The target is an HTH merR-type domain-containing protein from Eubacteriales.

Target sequence: MKTKYIYTNIIYEVILIKDRISITDLARLRNVTTETLRHYDRIGLFKPTYVDPKTGYRYYSVLQYEKLGTIKELRQLGMSLKEIKEYFNNRHVTKSLSILTNKHEELKEKIKDLQLLEETLSEKIEFLRNVIAESKMKEIMIKQIPEREIITFGKAINNEIELSYGFLHLENTLEEISPILASNRLGFIISKSDIESCEFNKSSDIFVFTKSPNQINKKNIQKIKAGKYACIYNSGKPWDREESIKKLLQFIHYNHYIIDGDFIEIAQVDITVTDIVEEECFEIQVPIKNSIDT

Starting binder: SAQDMAFDLLEEMSKRQEKIEDQLTPEEADKLHALFLRLGRRIIKYLRAQIDDESEEARRIFRRMLDRPRDAFNEVMDELEEQIRRR

Structure prediction before any mutation:
């Protein structure tokens, strides 16, 4: 740091002797290419103060050494070469203030977007940590769950191709679904009637949980009622749920519960975060109530 | 040109000094910075004396004049680098 300061001061004094520095030395001192400086000359952004008539060699002043530093800073702020040229060609305090104010607002929006992304990623990480901890327990759990809002596709889903199409449709409708960041909000509806018909692997719909219902088209918005749910983790592909559903049905029978609605299956760990099928995990939930009305 | 030769030497000195800067005591750093300033001012003085003479003879003379500050800097750097190795 101190060496750089002393070196820089001496370089300024050397330039000031003639107020002239070659294109090669300027490029070296400002860590740019001579081709960049020639390009800036061609577009009229940054022209040499002197060109040797015999050789055509380009020379710059100490003020231009300073100006090139400013050009690099404006580039770092995201200004195009056209914007920088305009900045220098018609410089007025009010115009400069307007340009810098606009870039400041653009940077503030980028920071806001990055903060939102960081918050969303942090939520996903915490979600995966919790799922990993819970999925080690192969026990059926009873959970009291508040009301949840979903947006449905509205059609039966019977294979992977139909799933892909249905998910794409939901993604287009919401305009905010990211496969990685939103995968834990994806679910399947397994109708009570299909369970009663022993069609455990059939899905009557797919859905996503909503975060902001006021900003979403209200078509296909539905509610999953608050209440008591019997829950089990199902390892592997979502279509291989039969054994897990049978365990839930046995649990419900032995504990004298009544099924109080459709089954749902919610993605926990899927192909967006693992290539290992045994790590893929879905939670199956069914609403229940006591058979004894007390 | 003489100016180009001055830039070349100053850059050479700066790069060599930067390589060891983090390994210096504050006292050693101050001594080396003072040397850099002194030799840099000498180079500037030589350059001012010959800046308007672009002849081949003037360039040859200037190149020889730069040998002294170069050698003085390198001698101090050689000693300082040896002291660092012995630590």
């Amino acid at each position: 740091m101190k060496t750089k300061y002393i070196y820089t001061n001496i370089i300024y004094e050397v330039i000031l002797i003639k107020d002239r520095i070659s294109i090669t030395d300027l490029a070296r001192l400002r860590n740019v290419t001579t081709e960049t400086l020639r390009h800036y000359d061609r577009i009229g952004l940054f022209k040499p103060t002197y060109v040797d008539p015999k050789t055509g060699y380009r020379y710059y002043s100490v003020l231009q050494y300073e100006k090139l530093g400013t050009i690099k800073e404006l580039r770092q702020l995201g200004m195009s070469l056209k914007e920088i040229k305009e900045y220098f060609n018609n410089r007025h305090v009010t115009k400069s203030l307007s340009i810098l104010t606009n870039k400041h607002e653009e940077l503030k929006e980028k920071i806001k977007d990055l903060q939102l992304l960081e918050e969303t990623l942090s939520e996903k990480i915490e979600f995966l940590r919790n799922v990993i901890a819970e999925s080690k327990m192969k026990e059926i759990m009873i959970k009291q769950i508040p009301e949840r809002e979903i947006i449905t596709f509205g059609k039966a889903i019977n294979n992977e191709i139909e799933l892909s199409y249905g998910f794409l449709h939901l993604e287009n409708t919401l305009e905010e679904i990211s496969p990685i960041l939103a995968s834990n909000r994806l679910g399947f509806i397994i109708s009570k009637s299909d369970i009663e018909s022993c069609e455990f692997n059939k899905s009557s719909d797919i859905f996503v949980f909503t975060k902001s219902p006021n900003q979403i088209n209200k078509k296909n918005i539905q509610k999953i009622k608050a209440g008591k749910y019997a829950c089990i983790y199902n390892s592997g592909k979502p279509w291989d749920r039969e054994e897990s559903i049978k365990k839930l049905l046995q649990f419900i029978h032995y504990n004298h519960y009544i099924i109080d609605g459709d089954f749902i299956e919610i993605a926990q760990v899927d192909i967006t975060v693992t290539d290992i099928v045994e790590e893929e995990c879905f939670e199956i939930q069914v609403p229940i109530k006591n058979s004894i009305d007390t | 040109s003489a100016q180009d030769m001055a830039f070349d030497l100053l850059e050479e000195m700066s790069k060599r000094q930067e390589k060891i800067e983090d390994q210096l005591t504050p006292e050693e750093a101050d001594k080396l910075h003072a040397l850099f300033l002194r030799l840099g001012r000498r180079i500037i003085k030589y350059l001012r004396a010959q800046i308007d003479d672009e002849s081949e003879e003037a360039r040859r003379i200037f190149r020889r004049m730069l040998d002294r500050p170069r050698d003085a800097f390198n001698e101090v750097m050689d000693e300082l680098e040896e002291q660092i190795r012995r630590r």

All structures and mutation effects described here were computed, not measured.

The first design made the mutation Glu21→Gln in the binder's first helix, where the glutamate hydrogen-bonded to the side chain and backbone of the target's Thr3. Predicted affinity hardly moved, so the starting design stayed. Glutamine kept only the side-chain bond, which suggests that a neutral polar group could do most of this job.

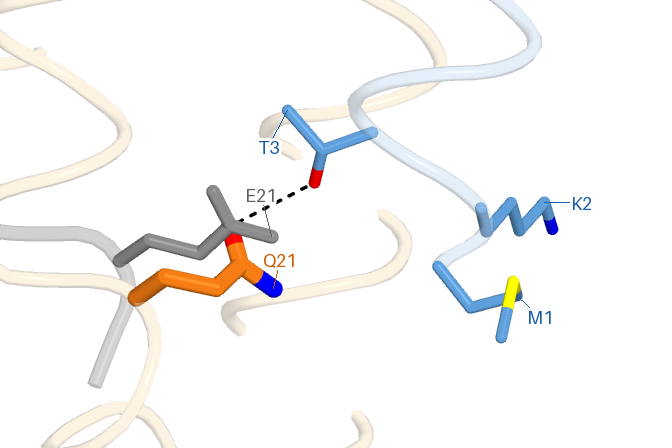
Glu21→Gln near target Met1, Lys2 and Thr3, with the old side chain gray, the new one orange and target residues blue. Only one of the repeated predictions is pictured each time, with dashes for its possible hydrogen bonds; the text follows the consensus of the predictions, so the two can differ.

Next came Phe7→Met, Glu11→Pro and Glu21→Thr. Phe7 lay against the target's Ile11, Val14, Ile15, Ile21, Asp25 and Leu29, Glu11 touched target Tyr7 and formed a salt bridge with Arg28, and Glu21 held target Thr3. The design underperformed the start in silico and was dropped. It could not be placed reliably on the target. Proline may have distorted the helix, and methionine may have covered less surface than the ring.

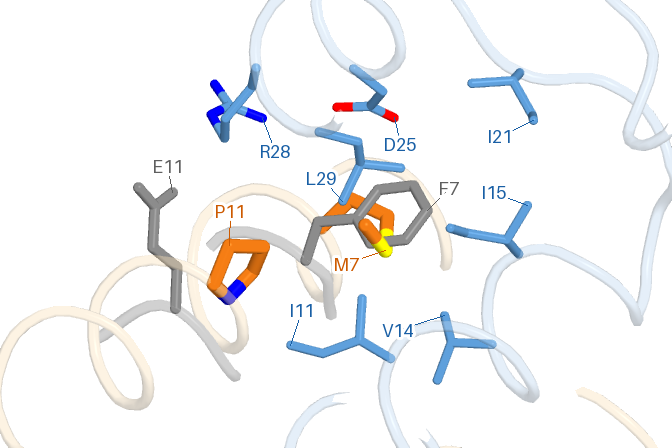
Phe7→Met and Glu11→Pro, with target Ile11, Val14, Ile15 and Arg28.

Leu10→Tyr, Gln17→Leu and His33→Trp were tried together. On the target, Leu10 touched Tyr7, Ile10 and Ile11, Gln17 hydrogen-bonded to Thr3, and His33 rested against Lys2 and Ile6. Predicted affinity fell sharply, and the start was retained. No dependable binding geometry emerged, so crowding by the two larger rings is only a guess.

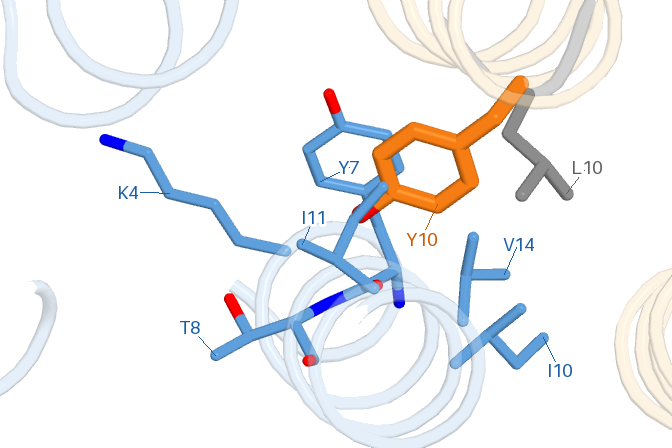
Leu10→Tyr overlaid on the earlier complex, near target Tyr7, Ile10 and Ile11.

In the binder's second helix, Leu37→Lys and Gly40→Ser replaced a leucine lying on target Ile6 and a glycine that only grazed target Ile10. The predicted effect was positive, making this the best design so far. Lys37 still reached Ile6, Ser40 now sat against Ile10, and binder Asp52 gained a salt bridge to target Lys18. Serine may have filled a small gap or steadied the helix, though it was not tested alone.

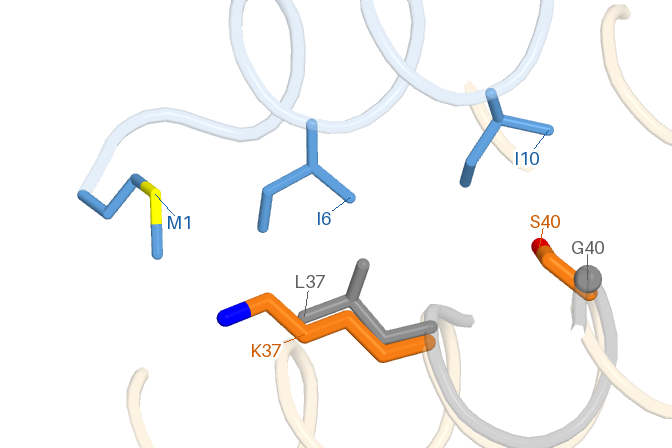
Leu37→Lys and Gly40→Ser beside target Ile6 and Ile10.

Onto that design went Glu11→Leu, Lys37→Met and Leu47→Phe. Glu11 had paired with target Arg28 and touched Tyr7, while Lys37 and Leu47 contacted target Ile6 and Ile17, respectively. The set was expected to hurt badly and was discarded. The modelled complex was too uncertain to interpret, leaving the lost salt bridge and extra bulk at position 47 as possible causes.

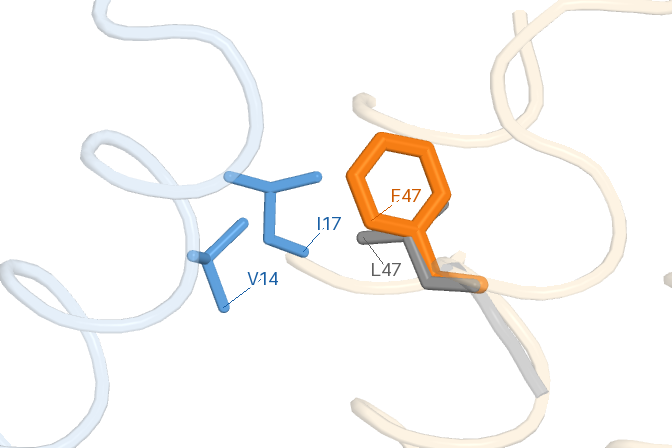
Leu47→Phe overlaid on the earlier complex, with target Val14 and Ile17.

Leu47→Tyr was tested alone, again replacing the leucine that met target Ile17. Predicted affinity fell, and leucine stayed. Tyrosine touched both Val14 and Ile17 of the target, and the salt bridge to target Lys18 passed from binder Asp52 to Glu54. These contacts do not explain the decline, although a large ring with a hydroxyl may suit this greasy patch poorly.

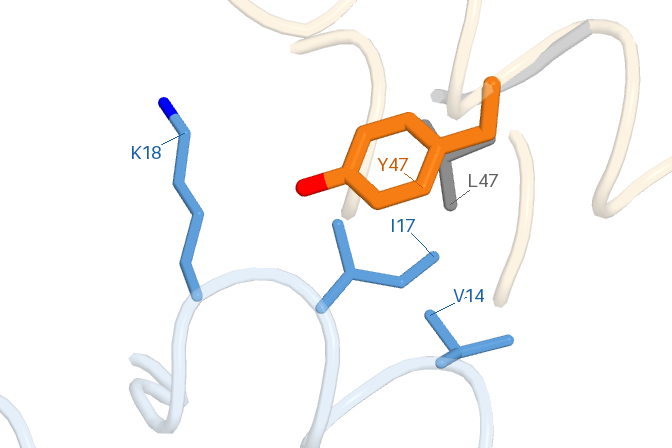
Leu47→Tyr near target Val14, Ile17 and Lys18.

Another design combined Ile44→Leu, Leu47→Ala and Ile51→Asp. The original residues ran along the target, with Ile44 on its Glu13 and Val14, Leu47 on its Ile17, and Ile51 on its Ile17 and Lys18. The predicted effect was strongly negative, and none was kept. There was no trustworthy placement to inspect, but removing two hydrophobic partners of Ile17 at once was plausibly costly.

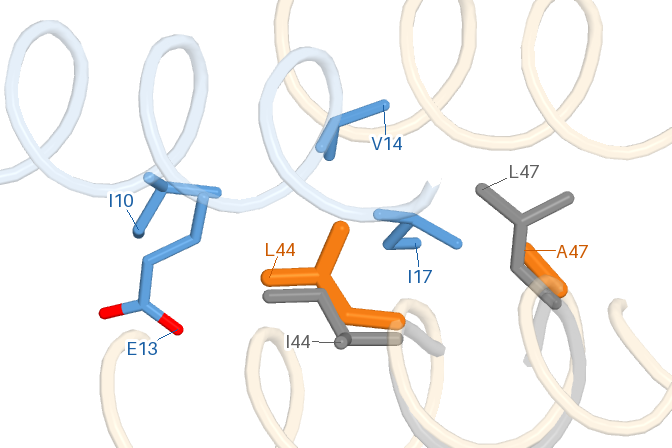
Ile44→Leu and Leu47→Ala overlaid on the earlier complex, with target Glu13, Val14 and Ile17.

Leu10→Val and Glu21→His altered a leucine touching target Ile10 and the glutamate bonded to target Thr3. In silico, the pair underperformed the best design so far by a wide margin and was set aside. Its position on the target was unresolved. Valine is shorter and less comfortable in a helix than leucine, and histidine may not have reproduced the hydrogen bonds.

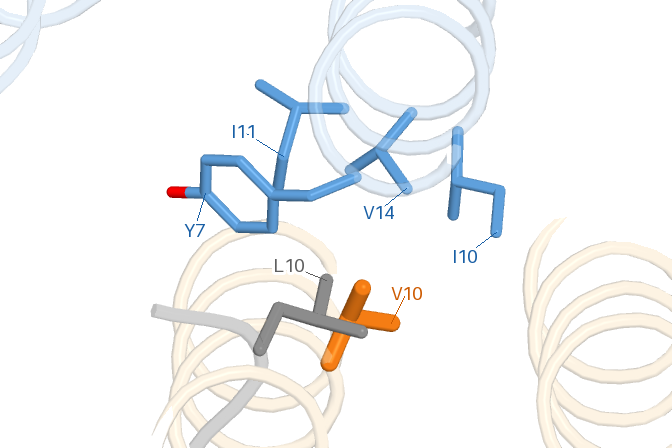
Leu10→Val among target Tyr7, Ile10, Ile11 and Val14.

Asp8→Thr, Ser14→Tyr and Glu18→Lys all fell in the binder's first helix. Asp8 had formed a salt bridge with target Arg28, Ser14 touched target Tyr7, and Glu18 touched target Thr3. Predicted affinity rose, and all three were carried forward. Thr8 hydrogen-bonded to Arg28, Tyr14 spread across the target's Thr3, Lys4 and Tyr7, and Lys18 made no lasting contact. The tyrosine's broader coverage is an appealing explanation, but its share cannot be separated from the others.

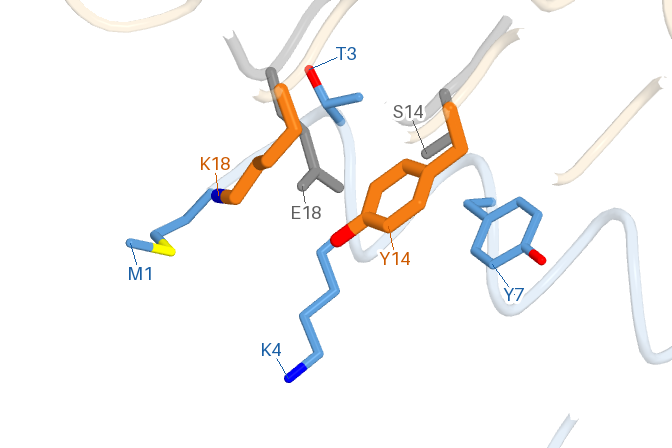
Ser14→Tyr and Glu18→Lys, with target Met1, Thr3, Lys4 and Tyr7.

Phe7→Lys was paired with Ala29→Glu. The phenylalanine occupied the hydrophobic patch around target Ile11, Val14 and Ile15, whereas Ala29 had no steady partner on the target. Predicted affinity dropped steeply, and both mutations were rejected. Lys7 made a salt bridge with target Asp25 and still touched Ile11 and Val14, but lost Ile15, Ile21 and Leu29. A charge pair probably could not make up for a well-buried ring.

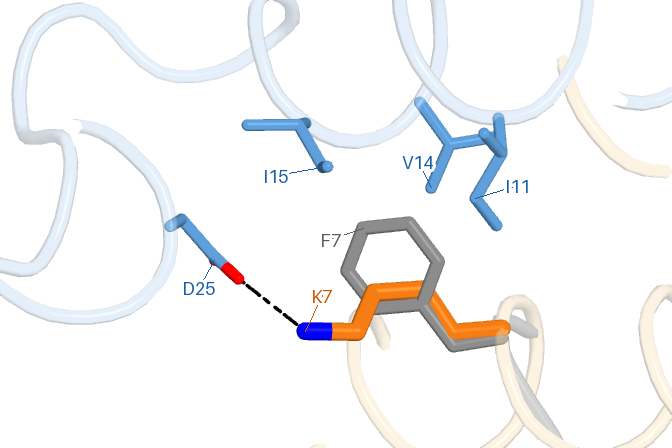
Phe7→Lys, with the old binder overlaid on the new complex, near target Ile11, Val14, Ile15 and Asp25.

The following design carried Glu11→Arg and Ile51→Lys. By this point Glu11 only brushed target Tyr7 and Arg28, while Ile51 leaned on target Ile17 and Lys18. The mutations were expected to hurt and were not adopted. Arg11 lay against the similarly charged Arg28, which lost its hydrogen bond to binder Thr8, and Lys51 scarcely reached Lys18. Both put positive charge near positive charge, so repulsion is a likely reason.

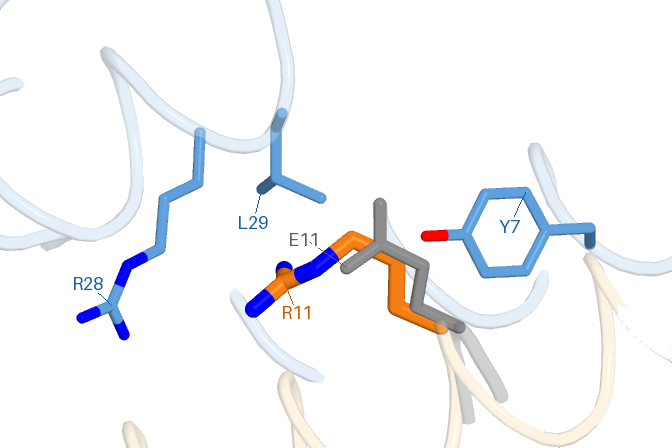
Glu11→Arg beside target Tyr7, Arg28 and Leu29.

Phe7→His, Leu10→Ile and Glu11→Gly changed the ring in the target's hydrophobic patch, the leucine on target Ile10 and the glutamate near target Arg28. This design underperformed severely in silico and went no further. No clear binding arrangement was found. A smaller, more polar ring and a helix-loosening glycine could each have contributed.

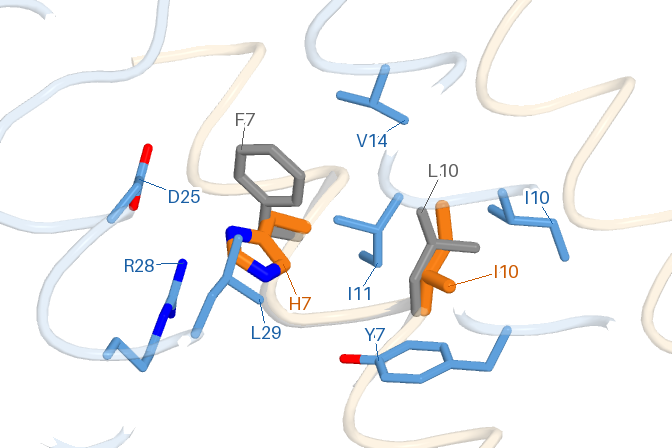
Phe7→His and Leu10→Ile overlaid on the earlier complex, with target Ile10, Ile11, Val14 and Leu29.

Asp4→Ser was a single mutation near the binder's N-terminus. The aspartate made a salt bridge and a backbone hydrogen bond with target Arg28, while pressing against the negatively charged target Asp25. The result outperformed the best design so far in silico and replaced it. Ser4 kept the backbone bond and hydrogen-bonded to Asp25. Turning a repulsion into an attraction was apparently worth more than the lost salt bridge.

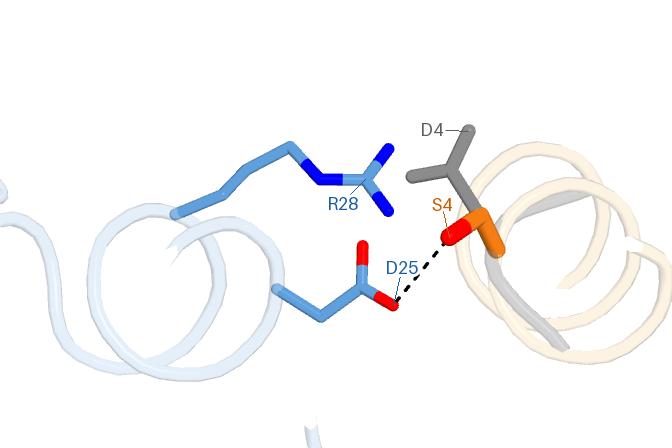
Asp4→Ser with target Asp25 and Arg28.

Then came Leu10→Ile, Leu47→Arg and Ile51→Leu. Leu10 had touched target Ile10, and the other two shared target Ile17, with Ile51 also reaching Lys18. The predicted effect was negative, so the old residues remained. The new isoleucine contacted target Tyr7 and Ile10, and Arg47 still met Ile17, but Leu51 only skimmed Lys18. Thinner hydrophobic cover around Ile17 may have been responsible.

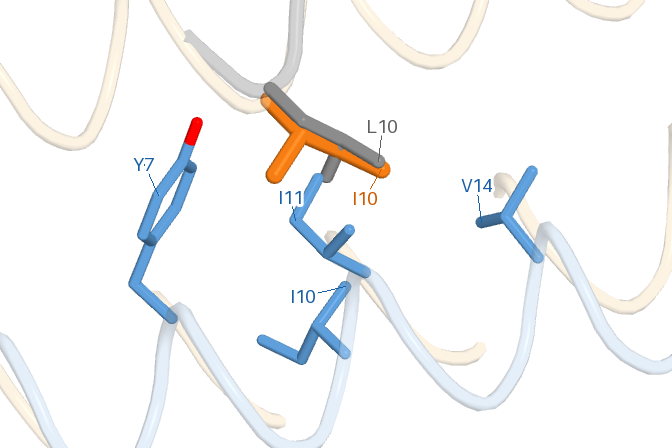
Leu10→Ile near target Tyr7, Ile10, Ile11 and Val14.

Lys37→Met, now on its own, replaced the lysine lying along target Ile6. Predicted affinity was essentially unchanged, and lysine was kept. Methionine made the same contact, suggesting that the carbon chain mattered more here than the charge. It also made this mutation an unlikely culprit in the earlier design with Glu11→Leu and Leu47→Phe.

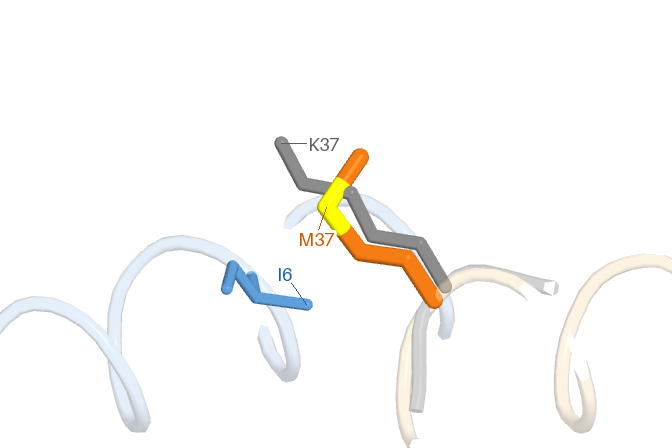
Lys37→Met against target Ile6.

Lys18→Arg exchanged a residue that had only a glancing contact with target Met1. The computed effect was neutral, and the best design so far stood. Arginine settled against target Thr3 without evident benefit, perhaps because this position lay at the rim of the interface.

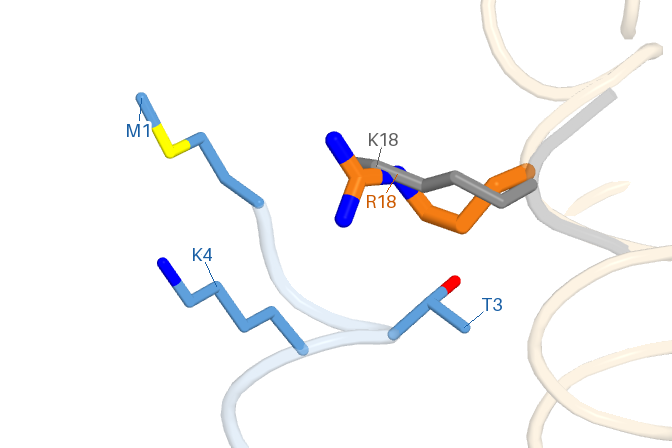
Lys18→Arg near target Met1, Thr3 and Lys4.

Ser4→Gln, Glu21→Lys and Ile44→Val spanned both binder helices. On the target, Ser4 hydrogen-bonded to Asp25 and Arg28, Glu21 did so to Met1 and Thr3, and Ile44 touched Glu13 and Val14. Predicted affinity declined, and the set was left out. Gln4 touched Asp25 without those bonds, Lys21 had no stable contact, and Val44 shifted to target Ile10. The missing hydrogen bonds or the altered packing could account for the loss.

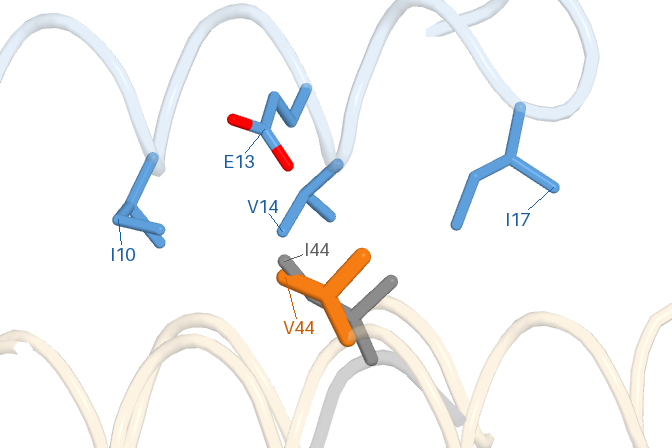
Ile44→Val with target Ile10, Glu13, Val14 and Ile17.

The best design overall carried Asp4→Ser, Asp8→Thr, Ser14→Tyr, Glu18→Lys, Leu37→Lys and Gly40→Ser. It far outperformed the start in silico, and its interface was modelled with confidence.

Final binder: SAQSMAFTLLEEMYKRQKKIEDQLTPEEADKLHALFKRLSRRIIKYLRAQIDDESEEARRIFRRMLDRPRDAFNEVMDELEEQIRRR

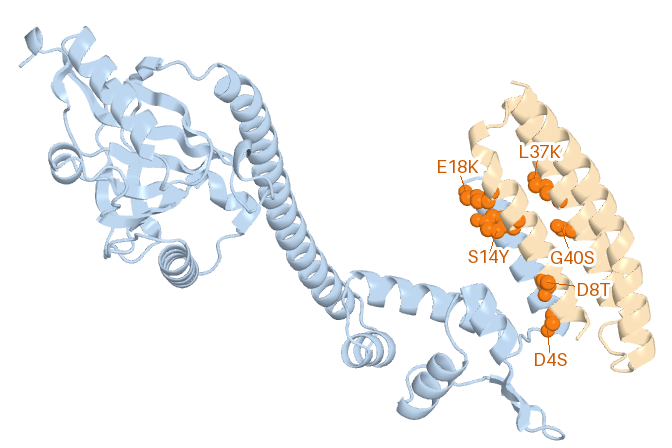
The whole final complex, with the target pale blue, the binder pale orange and side chains that differ from the start as orange spheres.

For this target, the predictions favor a binder that lays hydrophobic side chains along the target's Ile6, Ile10, Ile11, Val14 and Ile17. Binder Phe7 makes the broadest contact, supported by Leu10, Phe36, Ile44, Leu47 and Ile51. Tyrosine at binder position 14 and serine at 40 extend the packing, though each arrived with other mutations. Position 37 accepts lysine or methionine, and position 18 lysine or arginine.

At the edges, the predictions favor polar partners: a small, neutral hydrogen-bonding residue at binder position 4 for target Asp25, Thr8 and Glu11 for target Arg28, and glutamate or glutamine at 21 for target Thr3. They argue against aspartate at 4 and tyrosine at 47. With less certainty, since those mutations came in groups, they also discourage replacing Phe7 or Leu10, putting proline or glycine at 11, uncovering target Ile17, and placing positive charge beside target Arg28 or Lys18.